Interviewer: What chemical problem does this site on bacterial glucose 1-dehydrogenase pose?

Designer: It mixes greasy side chains with exposed loop backbone and scattered charges, so a binder has to cover nonpolar surface without stranding polar groups. All structures and binding outcomes here are computed predictions, not measurements.

Interviewer: The target sequence is: MGRLNDKIAIVTGGASGLGAGIAQRFVEEGALTIITDINPEGEAVAERLGAEFLTQDVSAERSWVDTIDEVLSRFGRLDVLVNNAGIFSSSPVDETQLEDWQRVMDVNLTGVFLGCKHAVRAMKKNTGATLGSIVNLSSVVGLRGQLGGAAYGASKGGVRLLTKTVALENAAISIRCNSIHPGIIDTPIMDPIFAAVEDPAALRHQIEQRLPIGYIGDPARDIGNMAVFLATDESVYITGAEMVVDGGMTIGLP

The starting minibinder, our first working design, is: HRREEFEDFISESQLKLALRIIDRKERKVLKQLDEEDRKEFREALKKLKKQLKQARDLEEFMQILMQIGEEIGEYSGMDPFEFIFEILRALFF

The two are predicted to dock like this:
């Protein structure tokens, strides 16, 4: 029995990492799920998950128009958007190249803005007691500073505040907008790091000992489950919220 | 061994960040040492930082980073992994 039955959902950046985990949970809960990614090999991931696939560059407004038009043409409505596509960067602020800063902003912030813009337009066409839910992936680095996080942190902080504006403007028509702020989550970025050390299990254990909860988060169990909750009608009174999912990483003193 | 190109995984800017974190930690440790230990520690880290700049793949990078952590721990009494986690968090998380 699915908590997202009859929902039509888009998950951007859904071909790997957090996006794939979110899409997995959405499909398992009965949503008709479209994952998008700039990597066309994401079609194979969609097939394994039981999701639909569309190639998309979230930083290009035409790509948003085409994606939303396709979803509306094929499925009649859009109920949930997860703005997950993003890129990481790490550089001292005084060493950050302007073009790298701009690239991060284009994907992580402009892409989320475009997603919100076009999702709200589509959701306004819906009928029913609730019109939609938008879930924006930020980060704990969108809440607290981190060495090297000038561009990345600024973009994720921007997502956090953009979320609140979208929520305020659309609350009266029952379109919600919330952000998720993940901590350390087990994604493919970790695989090369662990492969590069003599004892990967020991390194993993040492990382986990620095997390109050004692283990590294999982894309589906930890981030996907939160995204499901925010997508369901169970959370109709939650909008503009910052949902921190970090195993307690940020709640204590250094 | 599966190796991605080093520049594709550790950018020049990430290397610069790692080196700045190492330099900051080195300065803190140096303030706690007598003159002879300061000389030894500074020379050991200078050699390791040069090796880190010259790492050719992620395996070499991680090996040298671990050695830097051990050196910091030897002279400061700090858990080497506190340093390693700080670097990993800054570079990848």
């Amino acid at each position: 029995m699915g908590r997202l039955n009859d929902k039509i959902a888009i998950v951007t950046g859904g071909a790997s990492g957090l996006g794939a985990g979110i899409a997995q949970r959405f499909v398992e809960e009965g949503a008709l799920t479209i994952i998008t990614d700039i990597n066309p090999e994401g079609e194979a991931v969609a097939e394994r998950l039981g999701a639909e696939f569309l190639t998309q560059d979230v930083s290009a407004e035409r790509s948003w128009v085409d994606t939303i038009d396709e979803v509306l043409s094929r499925f009649g409505r859009l109920d949930v958007l997860v703005n997950n596509a993003g890129i990481f960067s790490s550089s001292p602020v005084d060493e950050t190249q302007l073009e790298d800063w701009q690239r991060v902003m284009d994907v992580n912030l402009t892409g989320v803005f475009l997603g919100c813009k076009h999702a709200v337009r589509a959701m306004k066409k819906n009928t029913g007691a609730t019109l939609g839910s938008i879930v924006n992936l930020s980060s704990v680095v969108g809440l607290r500073g981190q060495l090297g996080g000038a561009a990345y942190g600024a973009s994720k902080g921007g997502v956090r505040l953009l979320t609140k504006t979208v929520a305020l403007e659309n609350a009266a028509i029952s379109i919600r907008c919330n952000s998720i702020h993940p901590g350390i989550i087990d994604t493919p970025i970790m695989d090369p790091i662990f492969a590069a050390v003599e004892d990967p299990a020991a390194l993993r254990h040492q990382i986990e000992q620095r997390l109050p909860i004692g283990y590294i988060g999982d894309p589906a169990r930890d981030i996907g489950n939160m995204a499901v909750f925010l997508a369901t009608d169970e959370s109709v009174y939650i909008t503009g919220a910052e949902m921190v999912v970090d195993g307690g990483m940020t709640i204590g003193l250094p | 061994h599966r190796r991605e190109e080093f520049e594709d995984f550790i950018s020049e800017s990430q290397l610069k960040l790692a080196l700045r974190i190492i330099d900051r930690k080195e300065r803190k440790v140096l303030k706690q040492l007598d003159e002879e230990d300061r000389k030894e520690f500074r020379e050991a880290l200078k050699k390791l930082k040069k090796q880190l700049k010259q790492a050719r793949d992620l395996e070499e990078f991680m090996q040298i980073l671990m050695q830097i952590g051990e050196e910091i721990g030897e002279y400061s009494g700090m858990d080497p992994f506190e340093f390693i986690f700080e670097i990993l968090r800054a570079l990848f998380f």

The first trial changes the binder's glutamate 59 to aspartate and phenylalanine 92 to proline. Is that likely to hurt the interaction?

Designer: Yes, the prediction is far worse, with no reliable bound arrangement. Phe92 originally rests against the target's Ile193, while Glu59 only grazes its Ala196. Proline may disturb the binder's fourth helix, though either substitution could contribute.

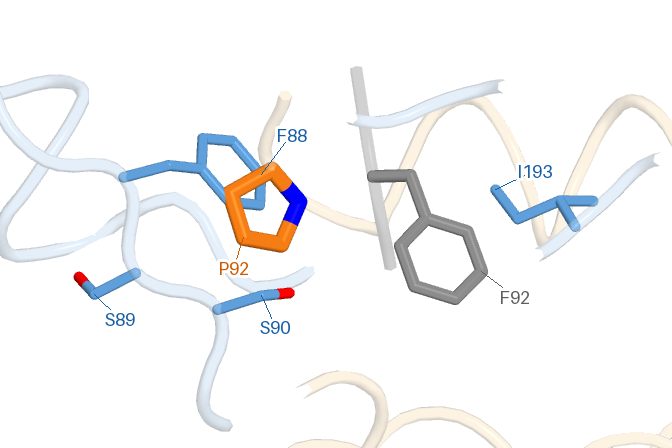
Phenylalanine 92 to proline, overlaid on the earlier pose near target Phe88 and Ile193, with the old side chain gray, the new one orange and target residues blue. Only one of the repeated predictions is pictured each time, with dashes for its possible hydrogen bonds; the description keeps to bonds found in a majority of the models.

Interviewer: Are isoleucine 21 to alanine and alanine 90 to isoleucine an upgrade?

Designer: No, a predicted sidegrade, so neither is kept. Ala21 gives up contact with the target's Leu147. Ile90, like alanine, touches that leucine and hydrogen bonds through its backbone to the target's Ser90.

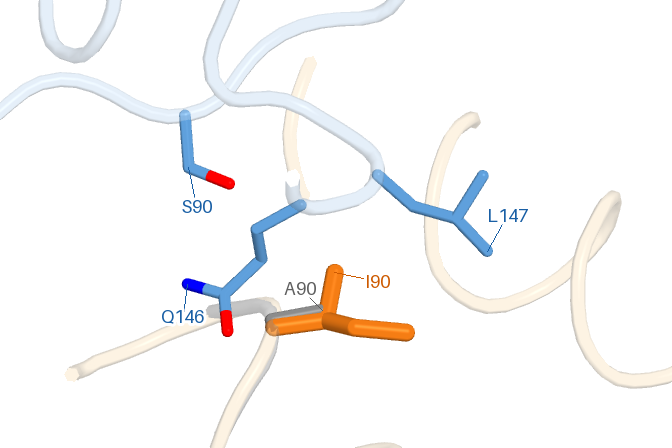
Alanine 90 to isoleucine, beside target Ser90, Gln146 and Leu147.

Interviewer: Should glutamate 4 to aspartate and glutamate 86 to aspartate be avoided?

Designer: Not necessarily; they look neutral in the model, and the working design stands. Position 4 has no lasting target contact either way, and shortening Glu86 only removes a glancing touch on the target's Leu147.

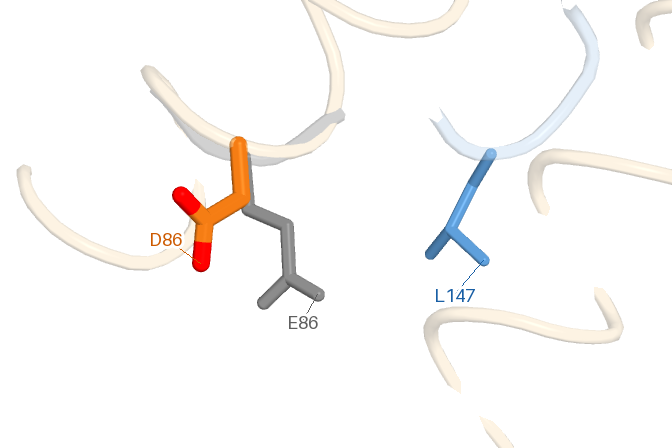
Glutamate 86 to aspartate, near target Leu147.

Interviewer: Should I worry about isoleucine 21 to leucine with phenylalanine 85 to isoleucine?

Designer: No, predicted binding hardly moves, and we leave them aside. Leu21 still meets the target's Leu147. Ile85 keeps the target's Ile207 and Arg210 and trades Ile184 for Gln206, so nonpolar coverage seems largely preserved.

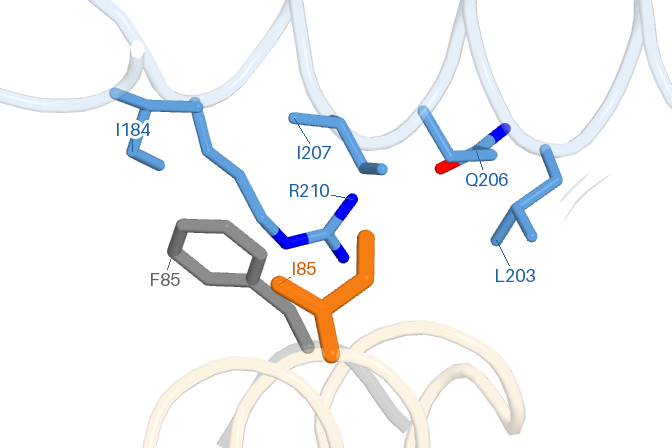
Phenylalanine 85 to isoleucine, among target Ile184, Gln206, Ile207 and Arg210.

Interviewer: Would serine 13 to glycine with alanine 90 to asparagine hurt?

Designer: No, they should help, and this becomes the working design. Gly13 loses serine's hydrogen bond to the target's Ser90 backbone, but the binder's Gln14 now bonds there, backbone to backbone. Asn90 keeps alanine's contacts and adds a hydrogen bond to the target's Leu147 backbone. Either a closer approach or that added bond could explain the gain.

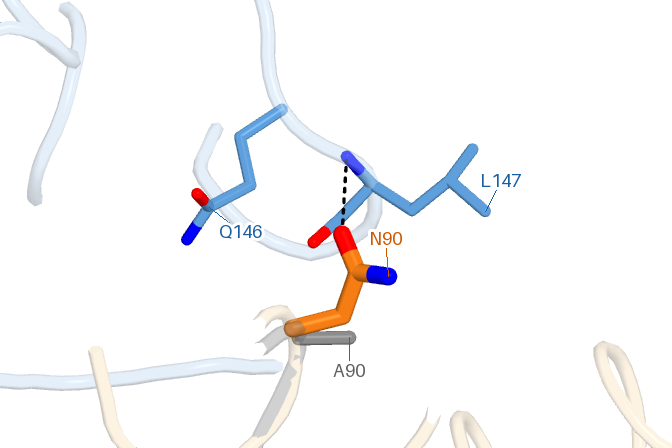
Alanine 90 to asparagine, beside target Gln146 and Leu147.

Interviewer: Is phenylalanine 85 to leucine with phenylalanine 93 to tryptophan an upgrade?

Designer: No, a predicted downgrade, so both go. Leu85 trades the target's Ile184 for Gln206, as isoleucine did. Trp93 keeps the target's Ile184 and Met190 and adds Ile207, but the binder's Phe9 leaves the target's Ile189. The larger ring may shift the fit.

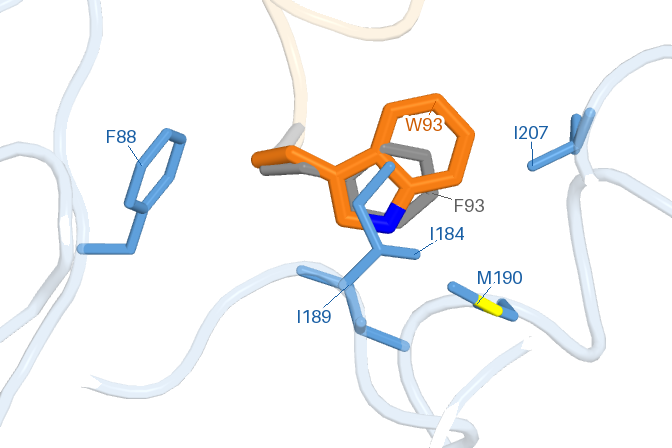
Phenylalanine 93 to tryptophan, among target Ile184, Met190 and Ile207.

Interviewer: Should leucine 17 to threonine with phenylalanine 92 to alanine be avoided?

Designer: Yes, predicted binding drops. Thr17 replaces packing against the target's Pro92, Leu147 and Gly148 with hydrogen bonds to its Ser90 and Ser91. Ala92 hardly reaches the target's Ile189 and Ile193, which the ring covered. The new bonds apparently cannot repay the lost nonpolar contact.

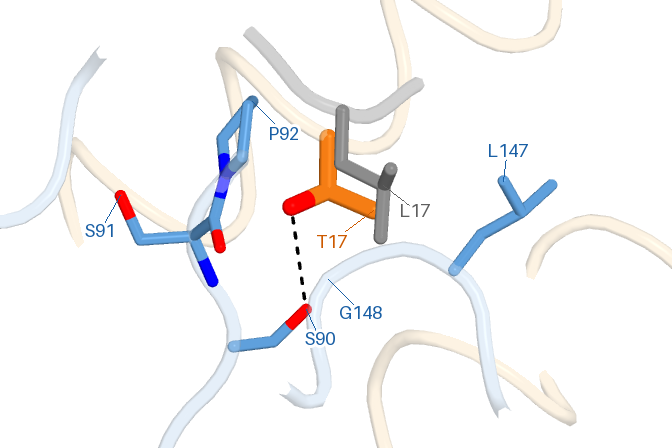
Leucine 17 to threonine, near target Ser90, Ser91, Pro92 and Leu147.

Interviewer: Might lysine 16 to phenylalanine with glutamate 59 to glutamine wreck binding?

Designer: No, they seem to leave modelled binding alone, and neither is adopted. Phe16 still lies against the target's Pro92 and Glu95 but loses the salt bridge to Glu95, suggesting that bridge is dispensable. Gln59, like glutamate, just brushes the target's Ala196.

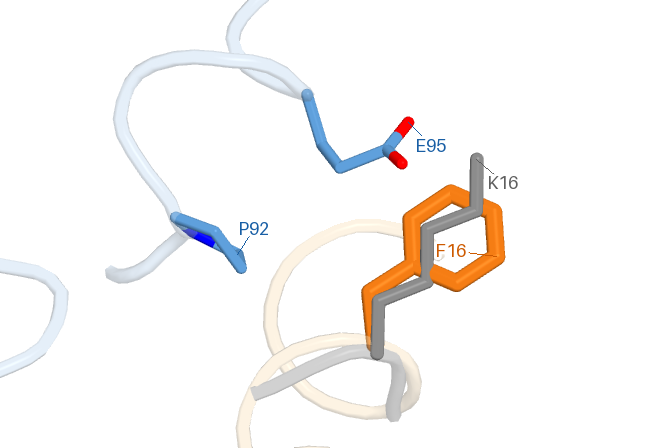
Lysine 16 to phenylalanine, beside target Pro92 and Glu95.

Interviewer: Is phenylalanine 81 to tyrosine with asparagine 90 to alanine likely to hurt?

Designer: No, the predicted interaction stays about the same, as does the working design. Tyr81 keeps the target's Leu203, leaves Gln206, reaches Val197 and Ala202, and hydrogen bonds to the Asp199 backbone. Ala90 loses its hold on the target's Leu147. Gains and losses may cancel.

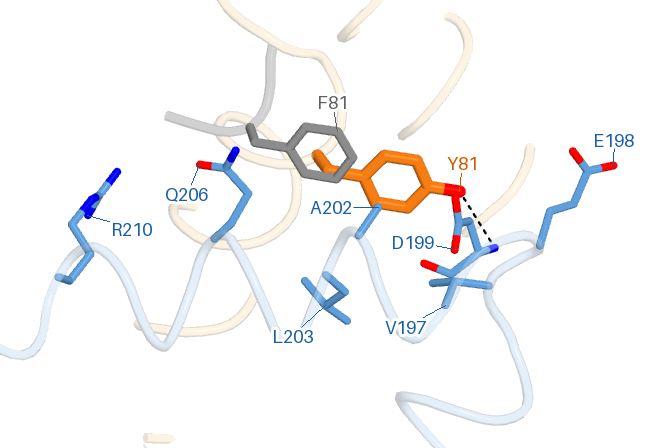
Phenylalanine 81 to tyrosine, among target Val197, Asp199, Ala202 and Leu203.

Interviewer: Are leucine 58 to aspartate and arginine 89 to methionine an upgrade?

Designer: No, a computed downgrade. Arg89 only skims the target's Gln146, whereas Met89 bonds to it through the backbone and contacts Ile184 and Met249. But Asp58 loses the target's Ala196 and puts a charge against its Pro92-like neighbour in character, the nonpolar Pro192, which plausibly costs more.

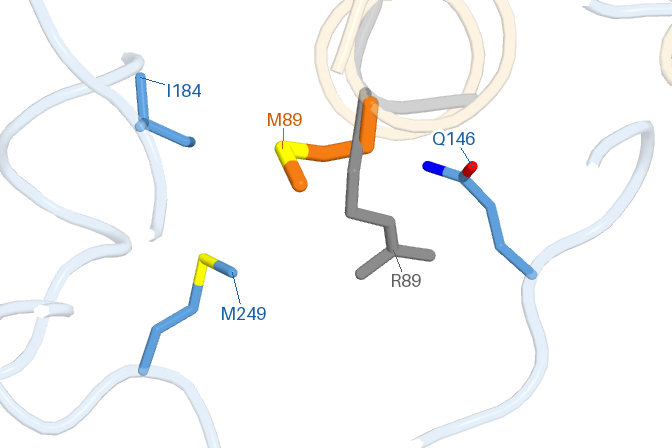
Arginine 89 to methionine, near target Gln146, Ile184 and Met249.

Interviewer: Should glycine 13 to aspartate with asparagine 90 to leucine be avoided?

Designer: Yes, predicted binding falls sharply. Asp13 meets the target's Ser91 and sits near its Asp100, a like charge, and the binder's Gln14 loses its backbone bond. Leu90 still touches the target's Leu147 but cannot hydrogen bond to it. Since isoleucine was tolerated there, I suspect the aspartate more.

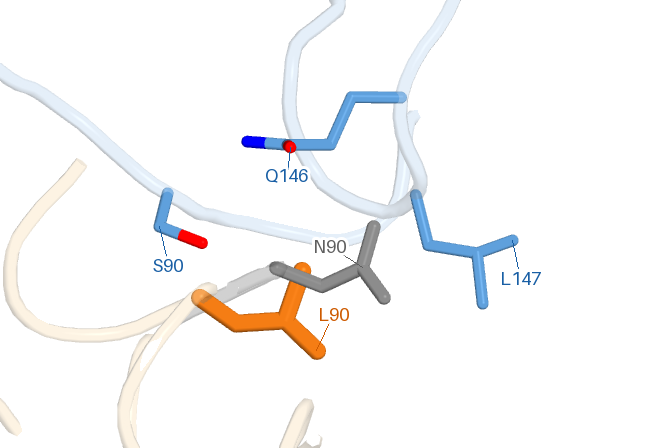
Asparagine 90 to leucine, beside target Ser90, Gln146 and Leu147.

Interviewer: Should I worry about leucine 17 to lysine with glutamate 86 to arginine?

Designer: Yes, the prediction is much worse and yields no trustworthy pose. Glu86 has little target contact to lose, but Leu17 nestles among the target's Pro92, Leu147 and Gly148, where burying a charge would probably be costly.

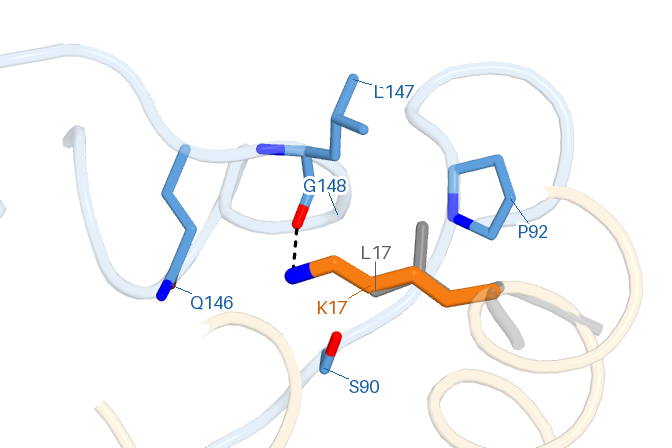
Leucine 17 to lysine, near target Pro92, Leu147 and Gly148.

Interviewer: Would glycine 13 to proline with glutamate 59 to phenylalanine hurt?

Designer: Yes, the model says they likely do. Pro13 presses on the target's Ser91 and Phe59 on its Ala196, both only grazed before. Yet the binder's Gln14 again loses its backbone bond, hinting that a side chain at 13 obstructs the close approach.

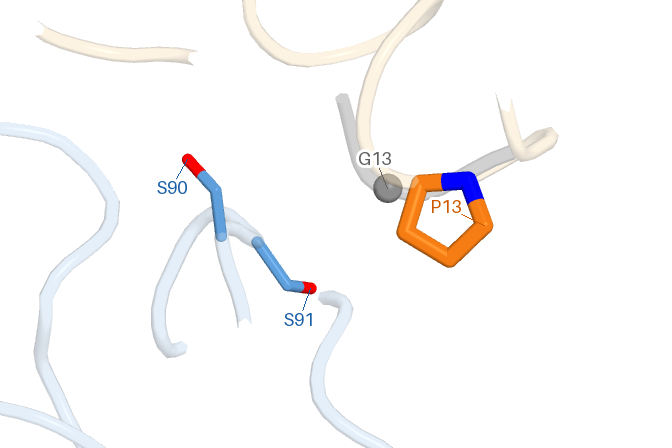
Glycine 13 to proline, beside target Ser90 and Ser91.

Interviewer: Is glutamate 59 to lysine with asparagine 90 to proline an upgrade?

Designer: Yes, a predicted upgrade, and the new working design. Lys59 still barely reaches the target's Ala196. Pro90 gives up hydrogen bonds to the target's Ser90 and Leu147 and settles against its Phe88 and Gln146, while the binder's Phe81 gains the target's Asp199 and Ala202. The fourth helix may sit better, but neither substitution can be credited alone.

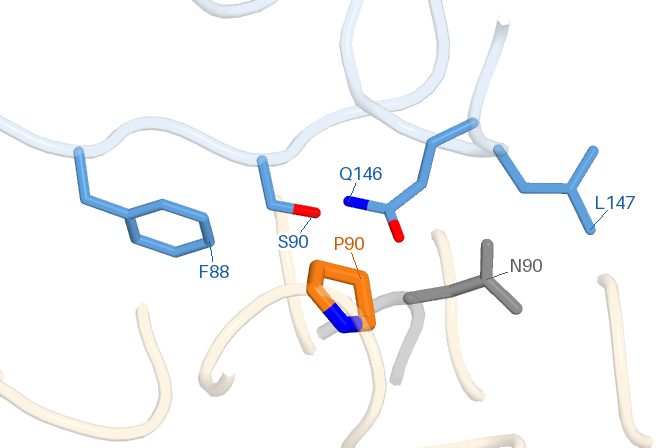
Asparagine 90 to proline, among target Phe88, Ser90, Gln146 and Leu147.

Interviewer: Should leucine 17 to asparagine with phenylalanine 81 to leucine be avoided?

Designer: Yes, expected binding declines. Asn17 keeps the target's Pro92 but swaps packing on Leu147 and Gly148 for bonds to their backbone. Leu81 gains the target's Gln206 but loses Val197 and Asp199. Both plausibly bury less nonpolar surface.

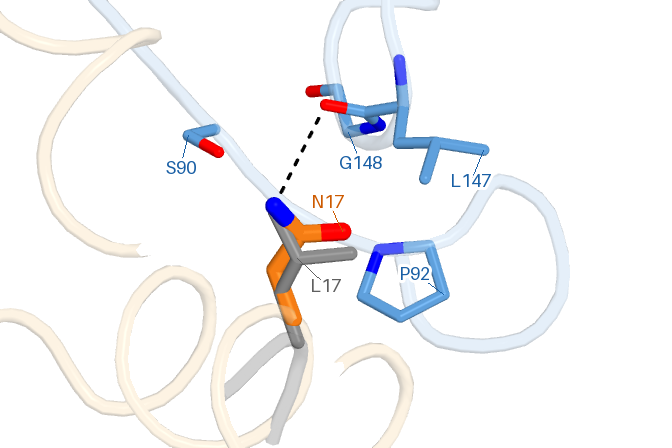
Leucine 17 to asparagine, near target Pro92, Leu147 and Gly148.

Interviewer: Might phenylalanine 81 to leucine with proline 90 to asparagine damage binding?

Designer: Yes, it is predicted to worsen. Leu81 shifts as before. Asn90 recovers its hydrogen bonds, but it and the binder's Leu91 both leave the target's Phe88. Those bonds apparently do not offset the combined packing losses.

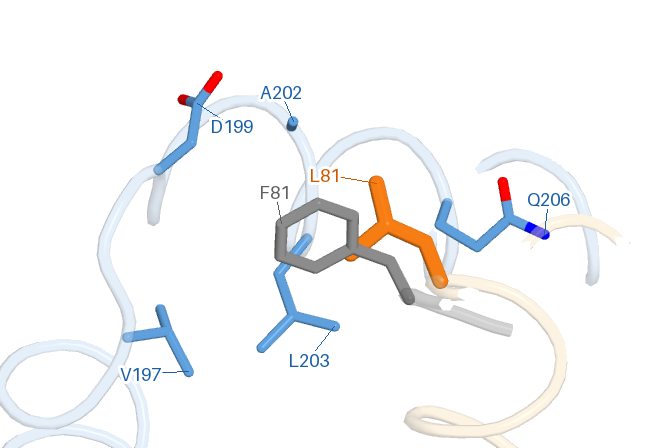
Phenylalanine 81 to leucine, among target Val197, Asp199, Leu203 and Gln206.

Interviewer: Is leucine 17 to asparagine with phenylalanine 93 to methionine likely to hurt?

Designer: Yes, the prediction is worse. Asn17 again trades packing for hydrogen bonds. Phe93 by now lies among the target's Val140, Val141, Gln146, Gly183, Ile184 and Met249. Methionine keeps most of these, but loses Gly183 and moves its backbone bond from the target's Tyr152 to Ser139. Either substitution could be responsible.

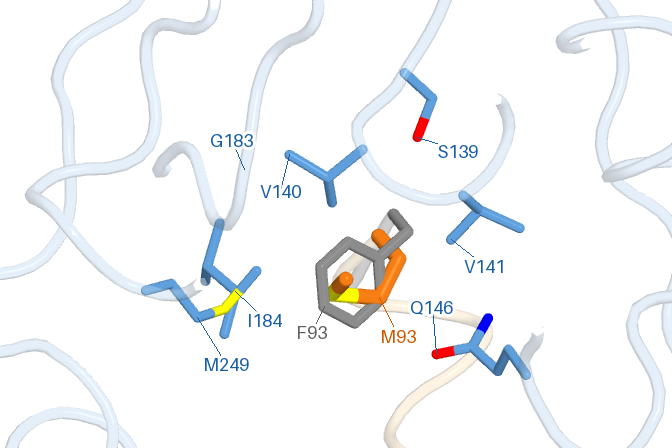
Phenylalanine 93 to methionine, among target Val140, Val141, Ile184 and Met249.

Interviewer: Which design comes out best?

Designer: The one carrying Gly13, Lys59 and Pro90, which has a confidently modelled interface and is predicted to bind better than the start: HRREEFEDFISEGQLKLALRIIDRKERKVLKQLDEEDRKEFREALKKLKKQLKQARDLKEFMQILMQIGEEIGEYSGMDPFEFIFEILRPLFF

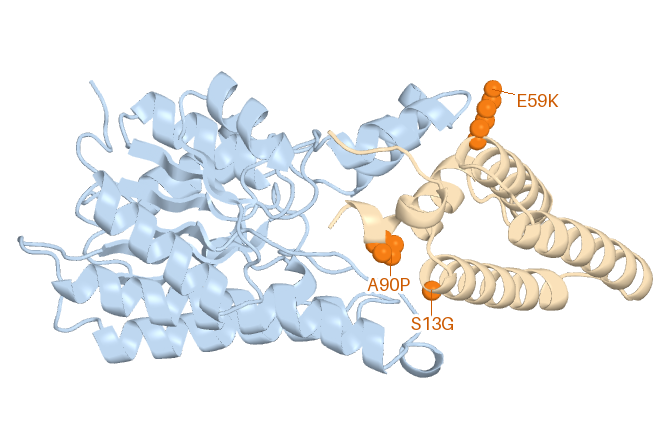
The final complex, with the target pale blue, the binder pale orange and side chains that differ from the start as orange spheres.

Interviewer: So what does this target want from a binder?

Designer: The predictions favor broad nonpolar coverage, though paired substitutions leave individual roles uncertain. On the binder's first helix, they favor Leu17 against the target's Pro92 and Leu147, and glycine at 13, which seems to let Gln14 reach the target's backbone. Binder Leu58 and Met62 cover the target's Ala196 region.

Toward the binder's end, they favor an aromatic ring at 81 by the target's Leu203, a hydrophobic residue at 85 by its Ile207, proline at 90 by its Phe88, and phenylalanines at 92 and 93 around its Ile184. Binder positions 4, 16 and 21 look more forgiving.

The predictions discourage polar or charged residues at 17, aspartate at 58, aspartate or proline at 13, and replacing either terminal phenylalanine. Extra hydrogen bonds are not expected to make up for lost packing.